Target, a bacterial Ig domain-containing protein from Brevibacterium: MRRSAVLVSHPILTHRAEAASKSCKVSMSNSKPRQYSNTTVKVSKVGSKAKVTTTAHYKTTKTKKSATASTKGTANLNYYISGATPGKKVKVTVTAKKGKTSWSCSTSFTPKRK

Starting design, a minibinder of 92 residues: QSFAELFQELLRAGGRSRRLRRRLLREMRRLVREKFGPDAKIDGDQINAFFEEKLAADGIDVTSPRVIRHLNSLTRSVEFAERREHRRRRAQ

Here is the predicted structure of the unmutated complex.
Amino acid sequence: MRRSAVLVSHPILTHRAEAASKSCKVSMSNSKPRQYSNTTVKVSKVGSKAKVTTTAHYKTTKTKKSATASTKGTANLNYYISGATPGKKVKVTVTAKKGKTSWSCSTSFTPKRK
Amino acid sequence: QSFAELFQELLRAGGRSRRLRRRLLREMRRLVREKFGPDAKIDGDQINAFFEEKLAADGIDVTSPRVIRHLNSLTRSVEFAERREHRRRRAQ
Repeated sequence: MRRSAVLVSHPILTHRAEAASKSCKVSMSNSKPRQYSNTTVKVSKVGSKAKVTTTAHYKTTKTKKSATASTKGTANLNYYISGATPGKKVKVTVTAKKGKTSWSCSTSFTPKRK
Repeated sequence: QSFAELFQELLRAGGRSRRLRRRLLREMRRLVREKFGPDAKIDGDQINAFFEEKLAADGIDVTSPRVIRHLNSLTRSVEFAERREHRRRRAQ
């Protein structure tokens, strides 16, 4: 698979490759949220009305959320931070789909002790 | 009366009705036990996501700061209540 200069490393891609997904943009409203507070996953540069799925990869659990992107290709998904392990980085992966087109990107946050 | 309808009634009362809040918390705890089982490990972010999905399914804007704030407060209350109940059972 030969794509743009932006290389997304997939060291263990065990399935037949999907059509390459496009890059999206994602950030956290607060990359160091306190326990028992919120942070928002801010997604942009996806297709208008694409179905956006975010996954927070906690130590022992995963929390998935979905939203439909705006007509401008944006979506904000709220994550409530319960007692997640302070200091341990939580990866947030994003996938979005509309028709045959898909997008992916990722970010992270690190919970802080309240 | 659905969870979403009760939630909206509480919001219309500015979040200040003790009666509505207690009724809503009681219903939320019942639904948590039904969904996750009475002995399941209490996970506040999963509880929050569960109820957020119910609100979204009823057309409520779950990205609204007001909705987020009130749902977060209710989730925290359910979390603590369920942990307290779980501790009490283990003490018997």

The site spans target strands carrying Asn38, Thr63, Lys65, Asn78 and Tyr80, and loops carrying Tyr36, Tyr58, Thr61 and Ser82. The binder meets it with helices 3 and 4. All structures and binding effects here are computed, not measured. Each round makes replacements in the best binder so far, the incumbent, and is judged against it.

Round 1. Estimate whether Asp43 to Phe improves, impairs or maintains binding.

Result: Likely maintains. In this binder loop, Asp43 only grazes target Thr61, whereas Phe rests against it. Meanwhile, binder Glu79 loses its hydrogen bond to target Tyr80. The changes may offset each other or both be minor, and the incumbent stays.

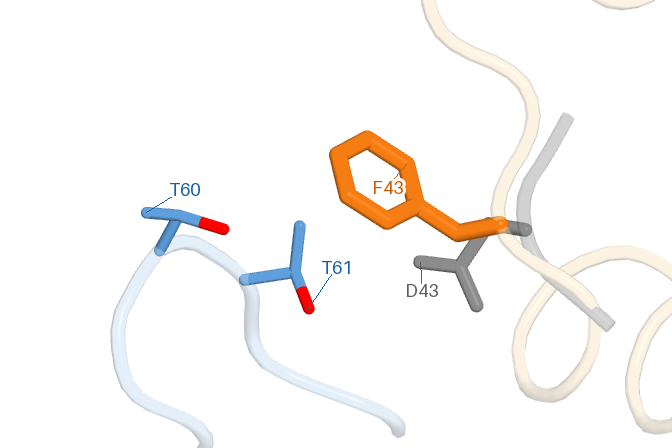
Asp43 to Phe beside target Thr60 and Thr61, with the old side chain gray, the new one orange and target residues blue. Only one of the repeated predictions is pictured each time, with dashes for its possible hydrogen bonds; the text follows the consensus of the predictions, so the two can differ.

Round 2. What is the expected effect on binding of Asp43 to Ile with Gly44 to Tyr?

Result: Expected to diminish it greatly. Gly44, in helix 3, lies at the edge of contact with target Tyr80 and Ser82, so a large ring may not fit there. The variant has no reliable placement on the target, however, and neither replacement can be singled out.

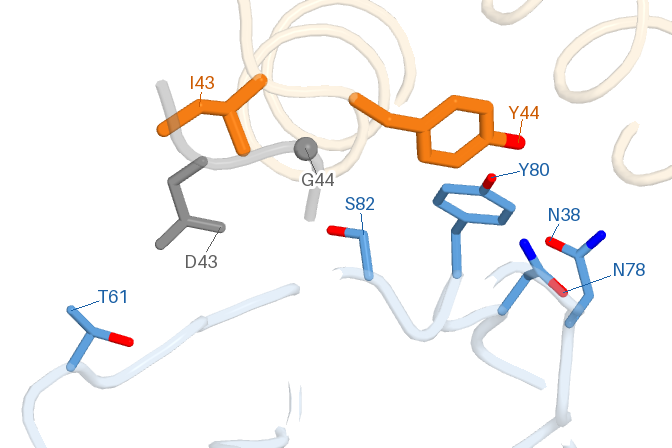
Gly44 to Tyr and Asp43 to Ile near target Thr61, Tyr80 and Ser82.

Round 3. Is the variant with Asp43 to Met, Ile68 to Gln and Arg76 to Ala predicted to bind more strongly?

Result: No, it appears to bind more weakly. In the incumbent's helix 4, Ile68 lies against target Asn78 and Arg76 against target Tyr36. Alanine probably cannot reach that ring, but the modelled complex is too uncertain to separate the three effects.

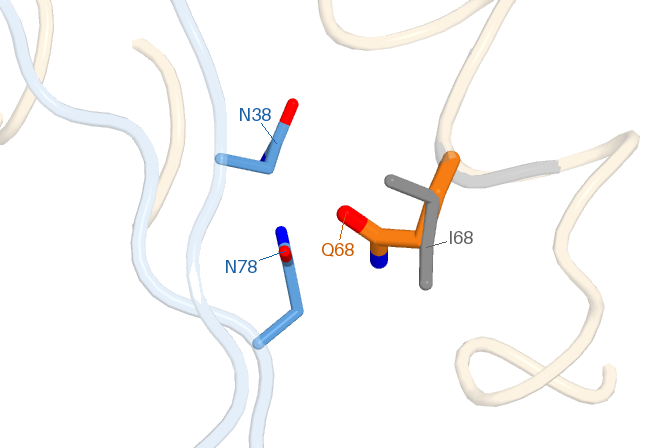
Ile68 to Gln, overlaid on the incumbent's pose, with target Asn38 and Asn78.

Round 4. Estimate how Ile68 to His with Thr75 to Leu affects binding.

Result: Likely impairs it severely. These helix 4 residues originally meet target Asn78 and Tyr80, respectively. Bulkier or differently shaped side chains may keep the helix from settling on the strand, though no dependable pose emerges to confirm this.

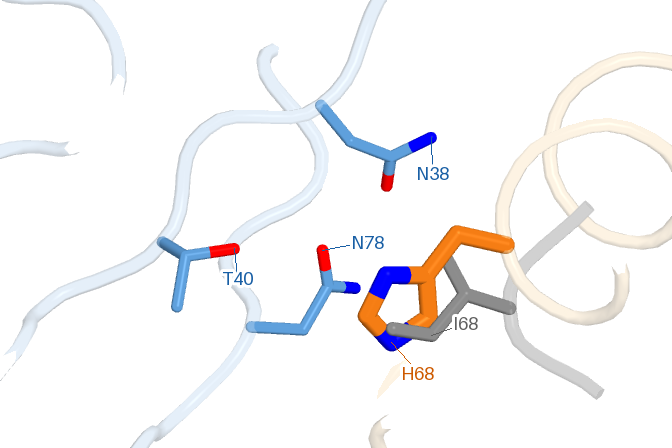
Ile68 to His near target Asn38, Thr40 and Asn78.

Round 5. In brief, what should Gly37 to Asp with Ile68 to Thr do to binding?

Result: Expected to enhance it, and both replacements are kept. Binder loop position 37 has no lasting target contact before or after. Thr68 preserves the contact with target Asn78, and its smaller, polar side chain plausibly suits that amide better. An indirect contribution from Asp37 remains possible.

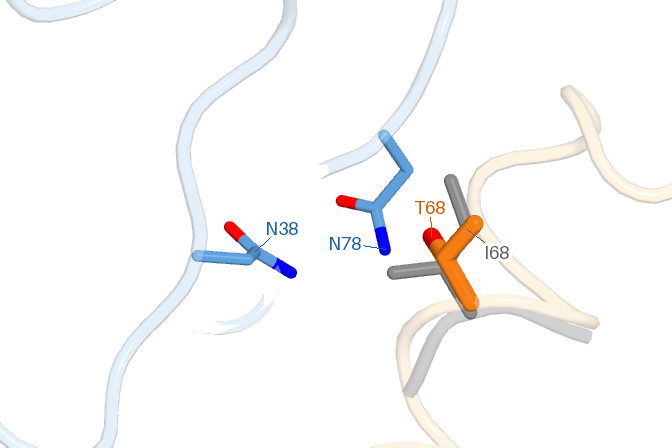
Ile68 to Thr beside target Asn38 and Asn78.

Round 6. Is stronger binding predicted for Lys41 to Tyr with Ala49 to Asn?

Result: No, predicted binding is far weaker. Binder loop residue Lys41 makes no regular contact, while Ala49 in helix 3 brushes target Thr63 and Lys65. Proximity makes position 49 the likelier cause, but the variant cannot be placed with confidence.

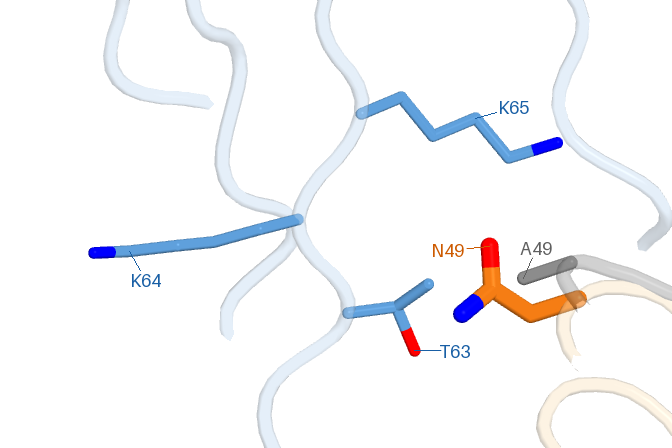
Ala49 to Asn near target Thr63, Lys64 and Lys65.

Round 7. Estimate whether Ile42 to Pro, Asp45 to Ala and Ala49 to Val together improve, impair or maintain binding.

Result: Likely a large improvement, and all three enter the incumbent. In helix 3, Ala45 gives up aspartate's hydrogen bond to target Thr63 but stays against target Tyr58. Val49 turns a glancing contact into packing against target Lys65, whose long hydrocarbon stem can suit a nonpolar neighbor. Position 42 remains out of steady contact, though proline may stiffen its loop. The credit belongs to the set.

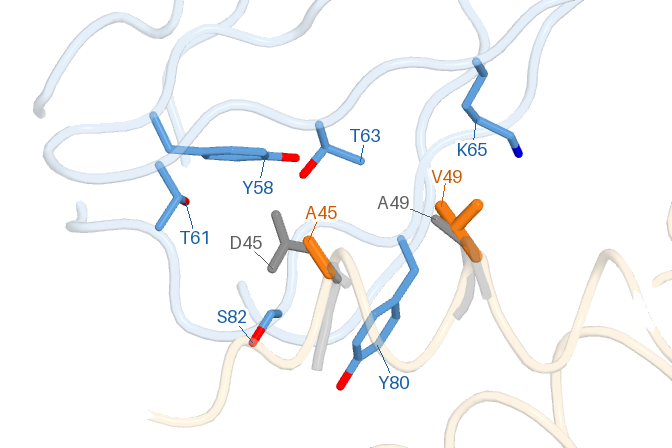
Asp45 to Ala and Ala49 to Val with target Tyr58, Thr63, Lys65 and Tyr80.

Round 8. What effect on binding is expected from Phe80 to Ile?

Result: Essentially none is expected, and the incumbent stands. Binder Phe80, in helix 4, leans on target Tyr36, while Ile finds no steady partner. Binder Glu79 also loses its hydrogen bond to target Tyr80. Neither contact seems indispensable here.

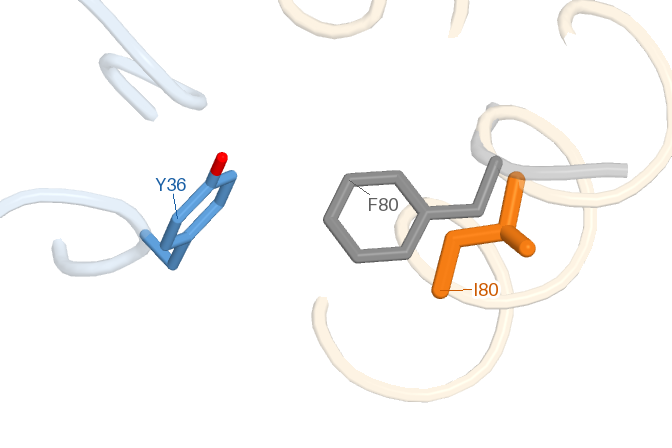
Phe80 to Ile beside target Tyr36.

Round 9. Is the variant with only Lys41 to Tyr predicted to bind more strongly?

Result: No, it appears comparable and is not kept. Neither side chain engages the target consistently from this loop. That points toward Asn49 as the problem in round 6, although the incumbent has since changed.

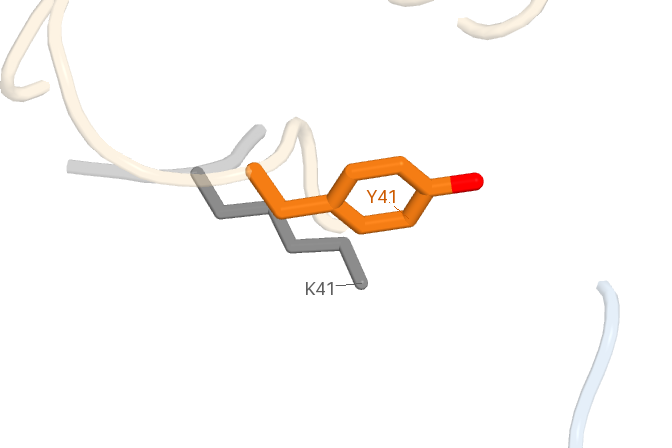
Lys41 to Tyr, with no target residue near enough to draw.

Round 10. Estimate how Asp43 to Phe affects binding in the present incumbent.

Result: Likely impairs it. Asp43 now touches and hydrogen-bonds to target Thr61, whereas Phe merely skims target Ser82, and the binder shifts. Its Lys41 gains backbone hydrogen bonds to target Thr60 and Thr61, and its Pro42 meets target Tyr58. However, its Gln46 loses a hydrogen bond to the backbone of target Lys62, and its Arg76 leaves target Tyr36. A replacement tolerated in round 1 may cost more once the loop has a fit to disturb.

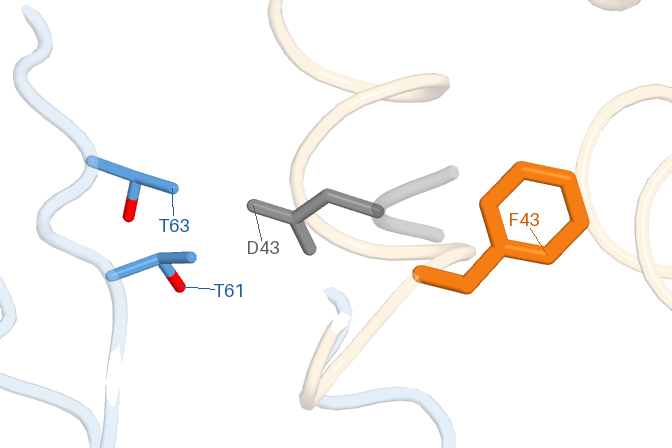
Asp43 to Phe with target Thr61 and Thr63.

Round 11. A short answer, please: how should Leu31 to Glu, Ala45 to Ser and Arg76 to Glu affect binding?

Result: Expected to diminish it greatly. Ser45 keeps the contact with target Tyr58 and adds hydrogen bonds to target Thr63 and the backbone of target Tyr80. Glu76 stays on target Tyr36 and replaces a like-charge encounter with target Lys114 by a salt bridge. These gains do not explain the loss. Burying a hydroxyl may be costly, or Glu31, which has no steady target contact, may destabilize helix 2.

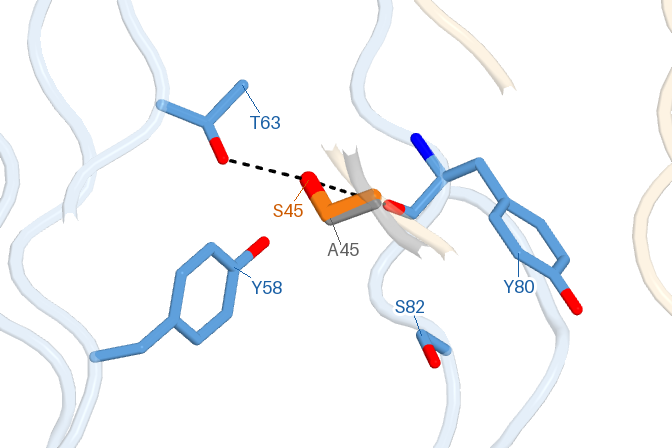
Ala45 to Ser among target Tyr58, Thr63, Tyr80 and Ser82.

Round 12. Is a binder carrying Asp43 to Glu, Val49 to Ala and Thr63 to Arg predicted to bind more strongly?

Result: No, it is predicted to bind much more weakly. Glu43 still touches target Thr61 but lacks the hydrogen bond, Ala49 scarcely reaches target Lys65, and binder loop residue Arg63 only grazes target Asn76. Binder Gln46 trades its bond to target Lys62 for contact with Thr61, and binder Phe80 leaves target Tyr36. Losing valine's packing is a plausible contributor, though it is not isolated.

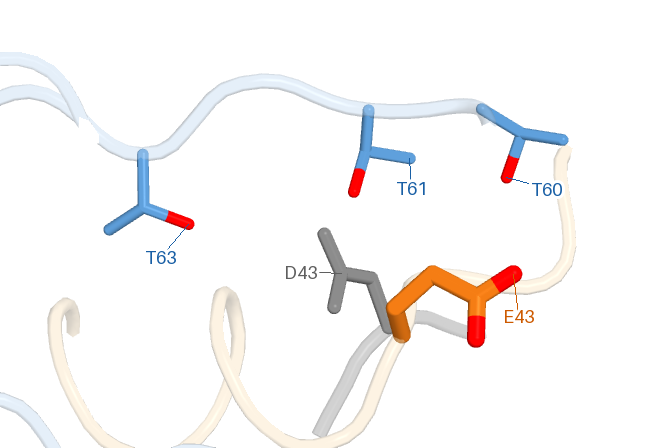
Asp43 to Glu near target Thr60, Thr61 and Thr63.

Round 13. Estimate whether Asn48 to Pro improves, impairs or maintains binding.

Result: Likely impairs it severely. Asn48 sits in helix 3 against target Tyr80. Proline lacks the backbone amide hydrogen that a helix uses and probably distorts this one. No trustworthy bound arrangement is found.

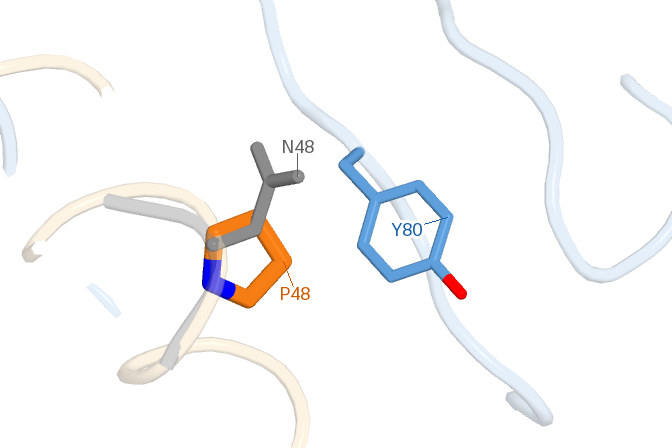
Asn48 to Pro, overlaid on the incumbent's pose, with target Tyr80.

Round 14. What is the expected effect of Ala45 to Thr with Val49 to Asn?

Result: Expected to diminish binding sharply. Thr45 exchanges contact with target Tyr58 for target Thr63 and a hydrogen bond to the backbone of target Tyr80, while Asn49 stays against target Lys65. Helix 4 gains packing on target Asn38 and Asn78, but binder Asp43 and Gln46 lose their hydrogen bonds. This face of helix 3 may prefer nonpolar side chains, which shed water more cheaply.

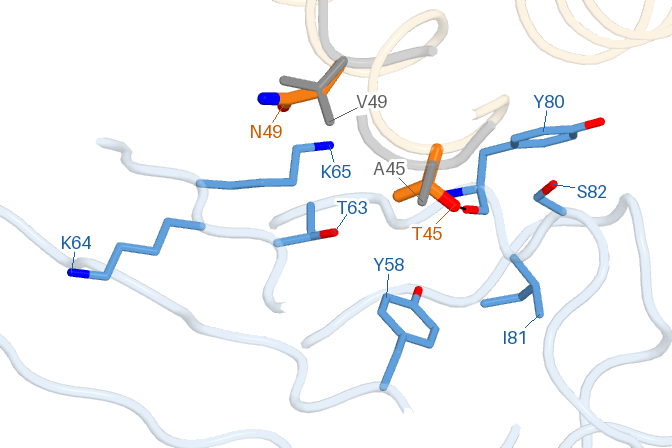
Ala45 to Thr and Val49 to Asn with target Tyr58, Thr63, Lys65 and Tyr80.

Round 15. Is the Glu79 to Phe variant predicted to bind more strongly?

Result: No, its predicted binding is far weaker. From helix 4, Glu79 hydrogen-bonds to target Tyr80 and Ser82. A phenyl ring can make neither bond, which may be why the variant has no convincing placement.

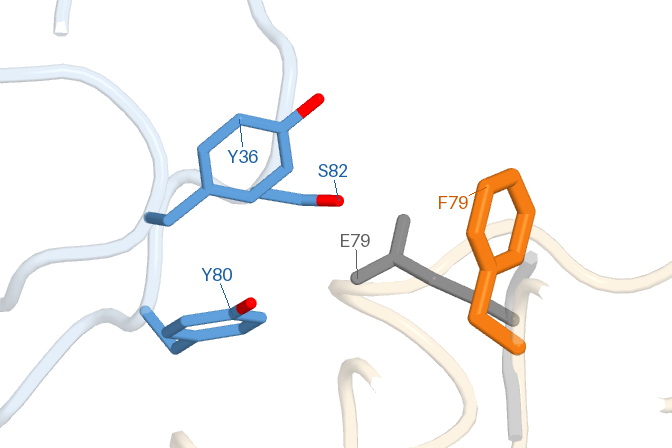
Glu79 to Phe near target Tyr36, Tyr80 and Ser82.

Round 16. Estimate how Lys41 to Tyr with Val49 to Asn affects binding.

Result: Likely impairs it. Tyr41 again finds no steady partner and is neutral alone in round 9, which implicates Asn49. Asparagine touches target Thr63 and Lys65 and even hydrogen-bonds to the lysine, yet that apparently fails to make up for valine's nonpolar packing.

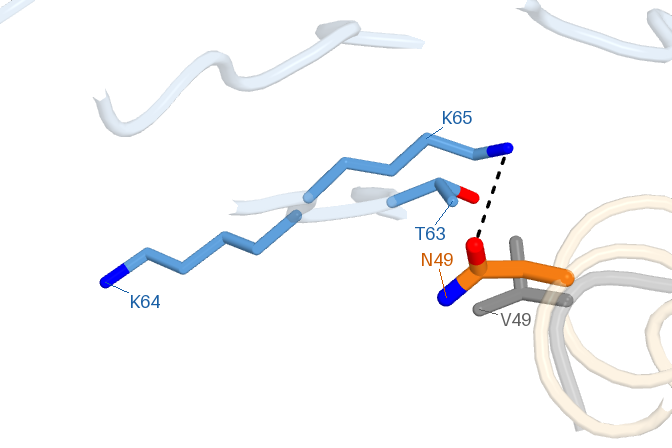
Val49 to Asn beside target Thr63, Lys64 and Lys65.

Round 17. Briefly, what is Glu52 to Asp expected to do to binding?

Result: Expected to enhance it, and Asp52 is kept. The shorter acid in helix 3 retains the salt bridge with target Lys65 and now also lies against it. Binder Asn48 gains a hydrogen bond to that lysine, while binder Val49 and Thr68 settle against target Thr63 and Asn78, respectively. A snugger fit seems to outweigh the contacts lost by binder Asp43, Asn72 and Arg76: the hydrogen bond to target Thr61 and packing on target Tyr80 and Tyr36.

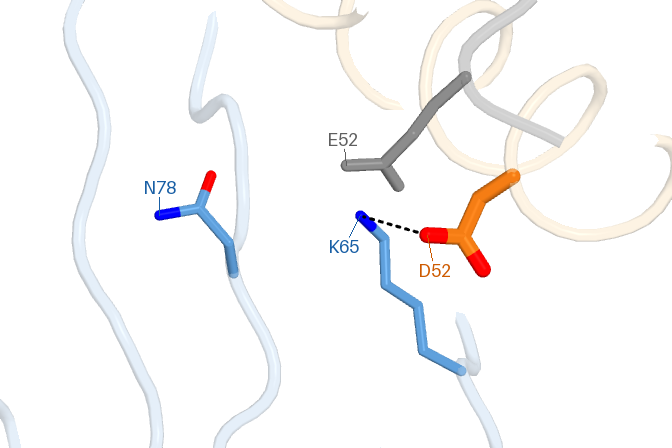
Glu52 to Asp with target Lys65 and Asn78.

Round 18. Is the Glu79 to Ser variant predicted to bind more strongly?

Result: No, it is predicted to be much weaker. Glu79 lies along target Tyr80 and hydrogen-bonds to both it and Ser82. Serine is polar but uncharged and probably too short to do the same, though the variant's pose is unresolved.

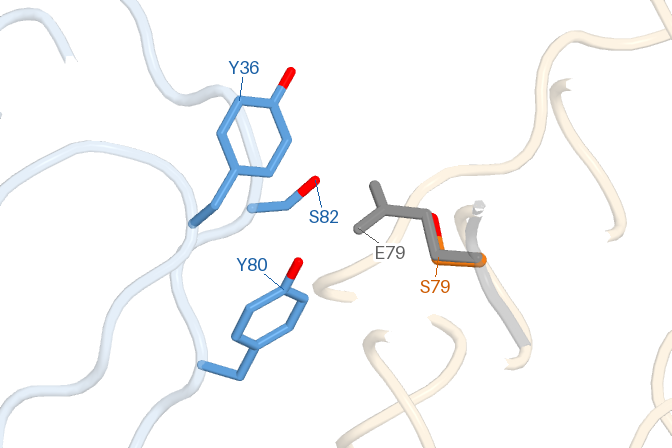
Glu79 to Ser, overlaid on the incumbent's pose, with target Tyr36, Tyr80 and Ser82.

The best design overall comes from round 17: QSFAELFQELLRAGGRSRRLRRRLLREMRRLVREKFDPDAKPDGAQINVFFDEKLAADGIDVTSPRVTRHLNSLTRSVEFAERREHRRRRAQ

It carries Gly37 to Asp, Ile42 to Pro, Asp45 to Ala, Ala49 to Val, Glu52 to Asp and Ile68 to Thr. Its interface is modelled with confidence, and its predicted binding is far better than the starting design's.

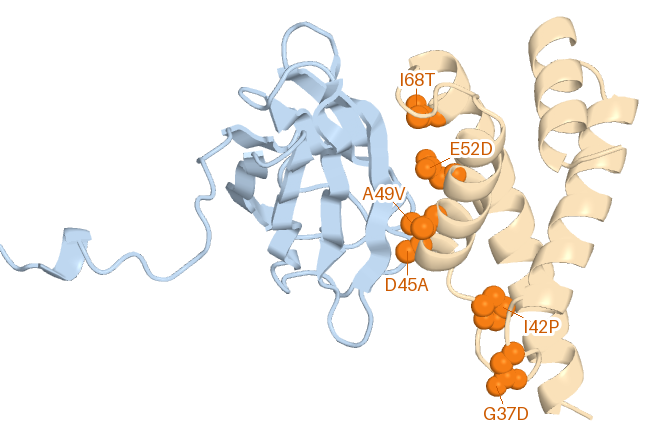
The final complex, with the target pale blue, the binder pale orange and side chains that differ from the start as orange spheres.

Against this target, the predictions favor compact nonpolar residues on helix 3, with Ala45 on target Tyr58 and Val49 on target Thr63 and Lys65. They also favor a short acid, Asp52, pairing with that lysine, supported by binder Asn48. On helix 4 they favor a long acid, Glu79, reaching target Tyr80 and Ser82. Binder Thr75 and Arg76 also cover that tyrosine, while the polar Thr68 and Asn72 meet the target's patch of Asn38 and Asn78. Binder positions 41 and 80 tolerate the replacements tried alone.

The predictions disfavor proline at binder position 48, Phe or Ser at 79, Asn at 49, and Phe at 43 once that loop is engaged. Less certainly, since the evidence comes from combined replacements, they disfavor bulk at 44 and polar groups at 45. An added hydrogen bond or salt bridge does not by itself signal better predicted binding.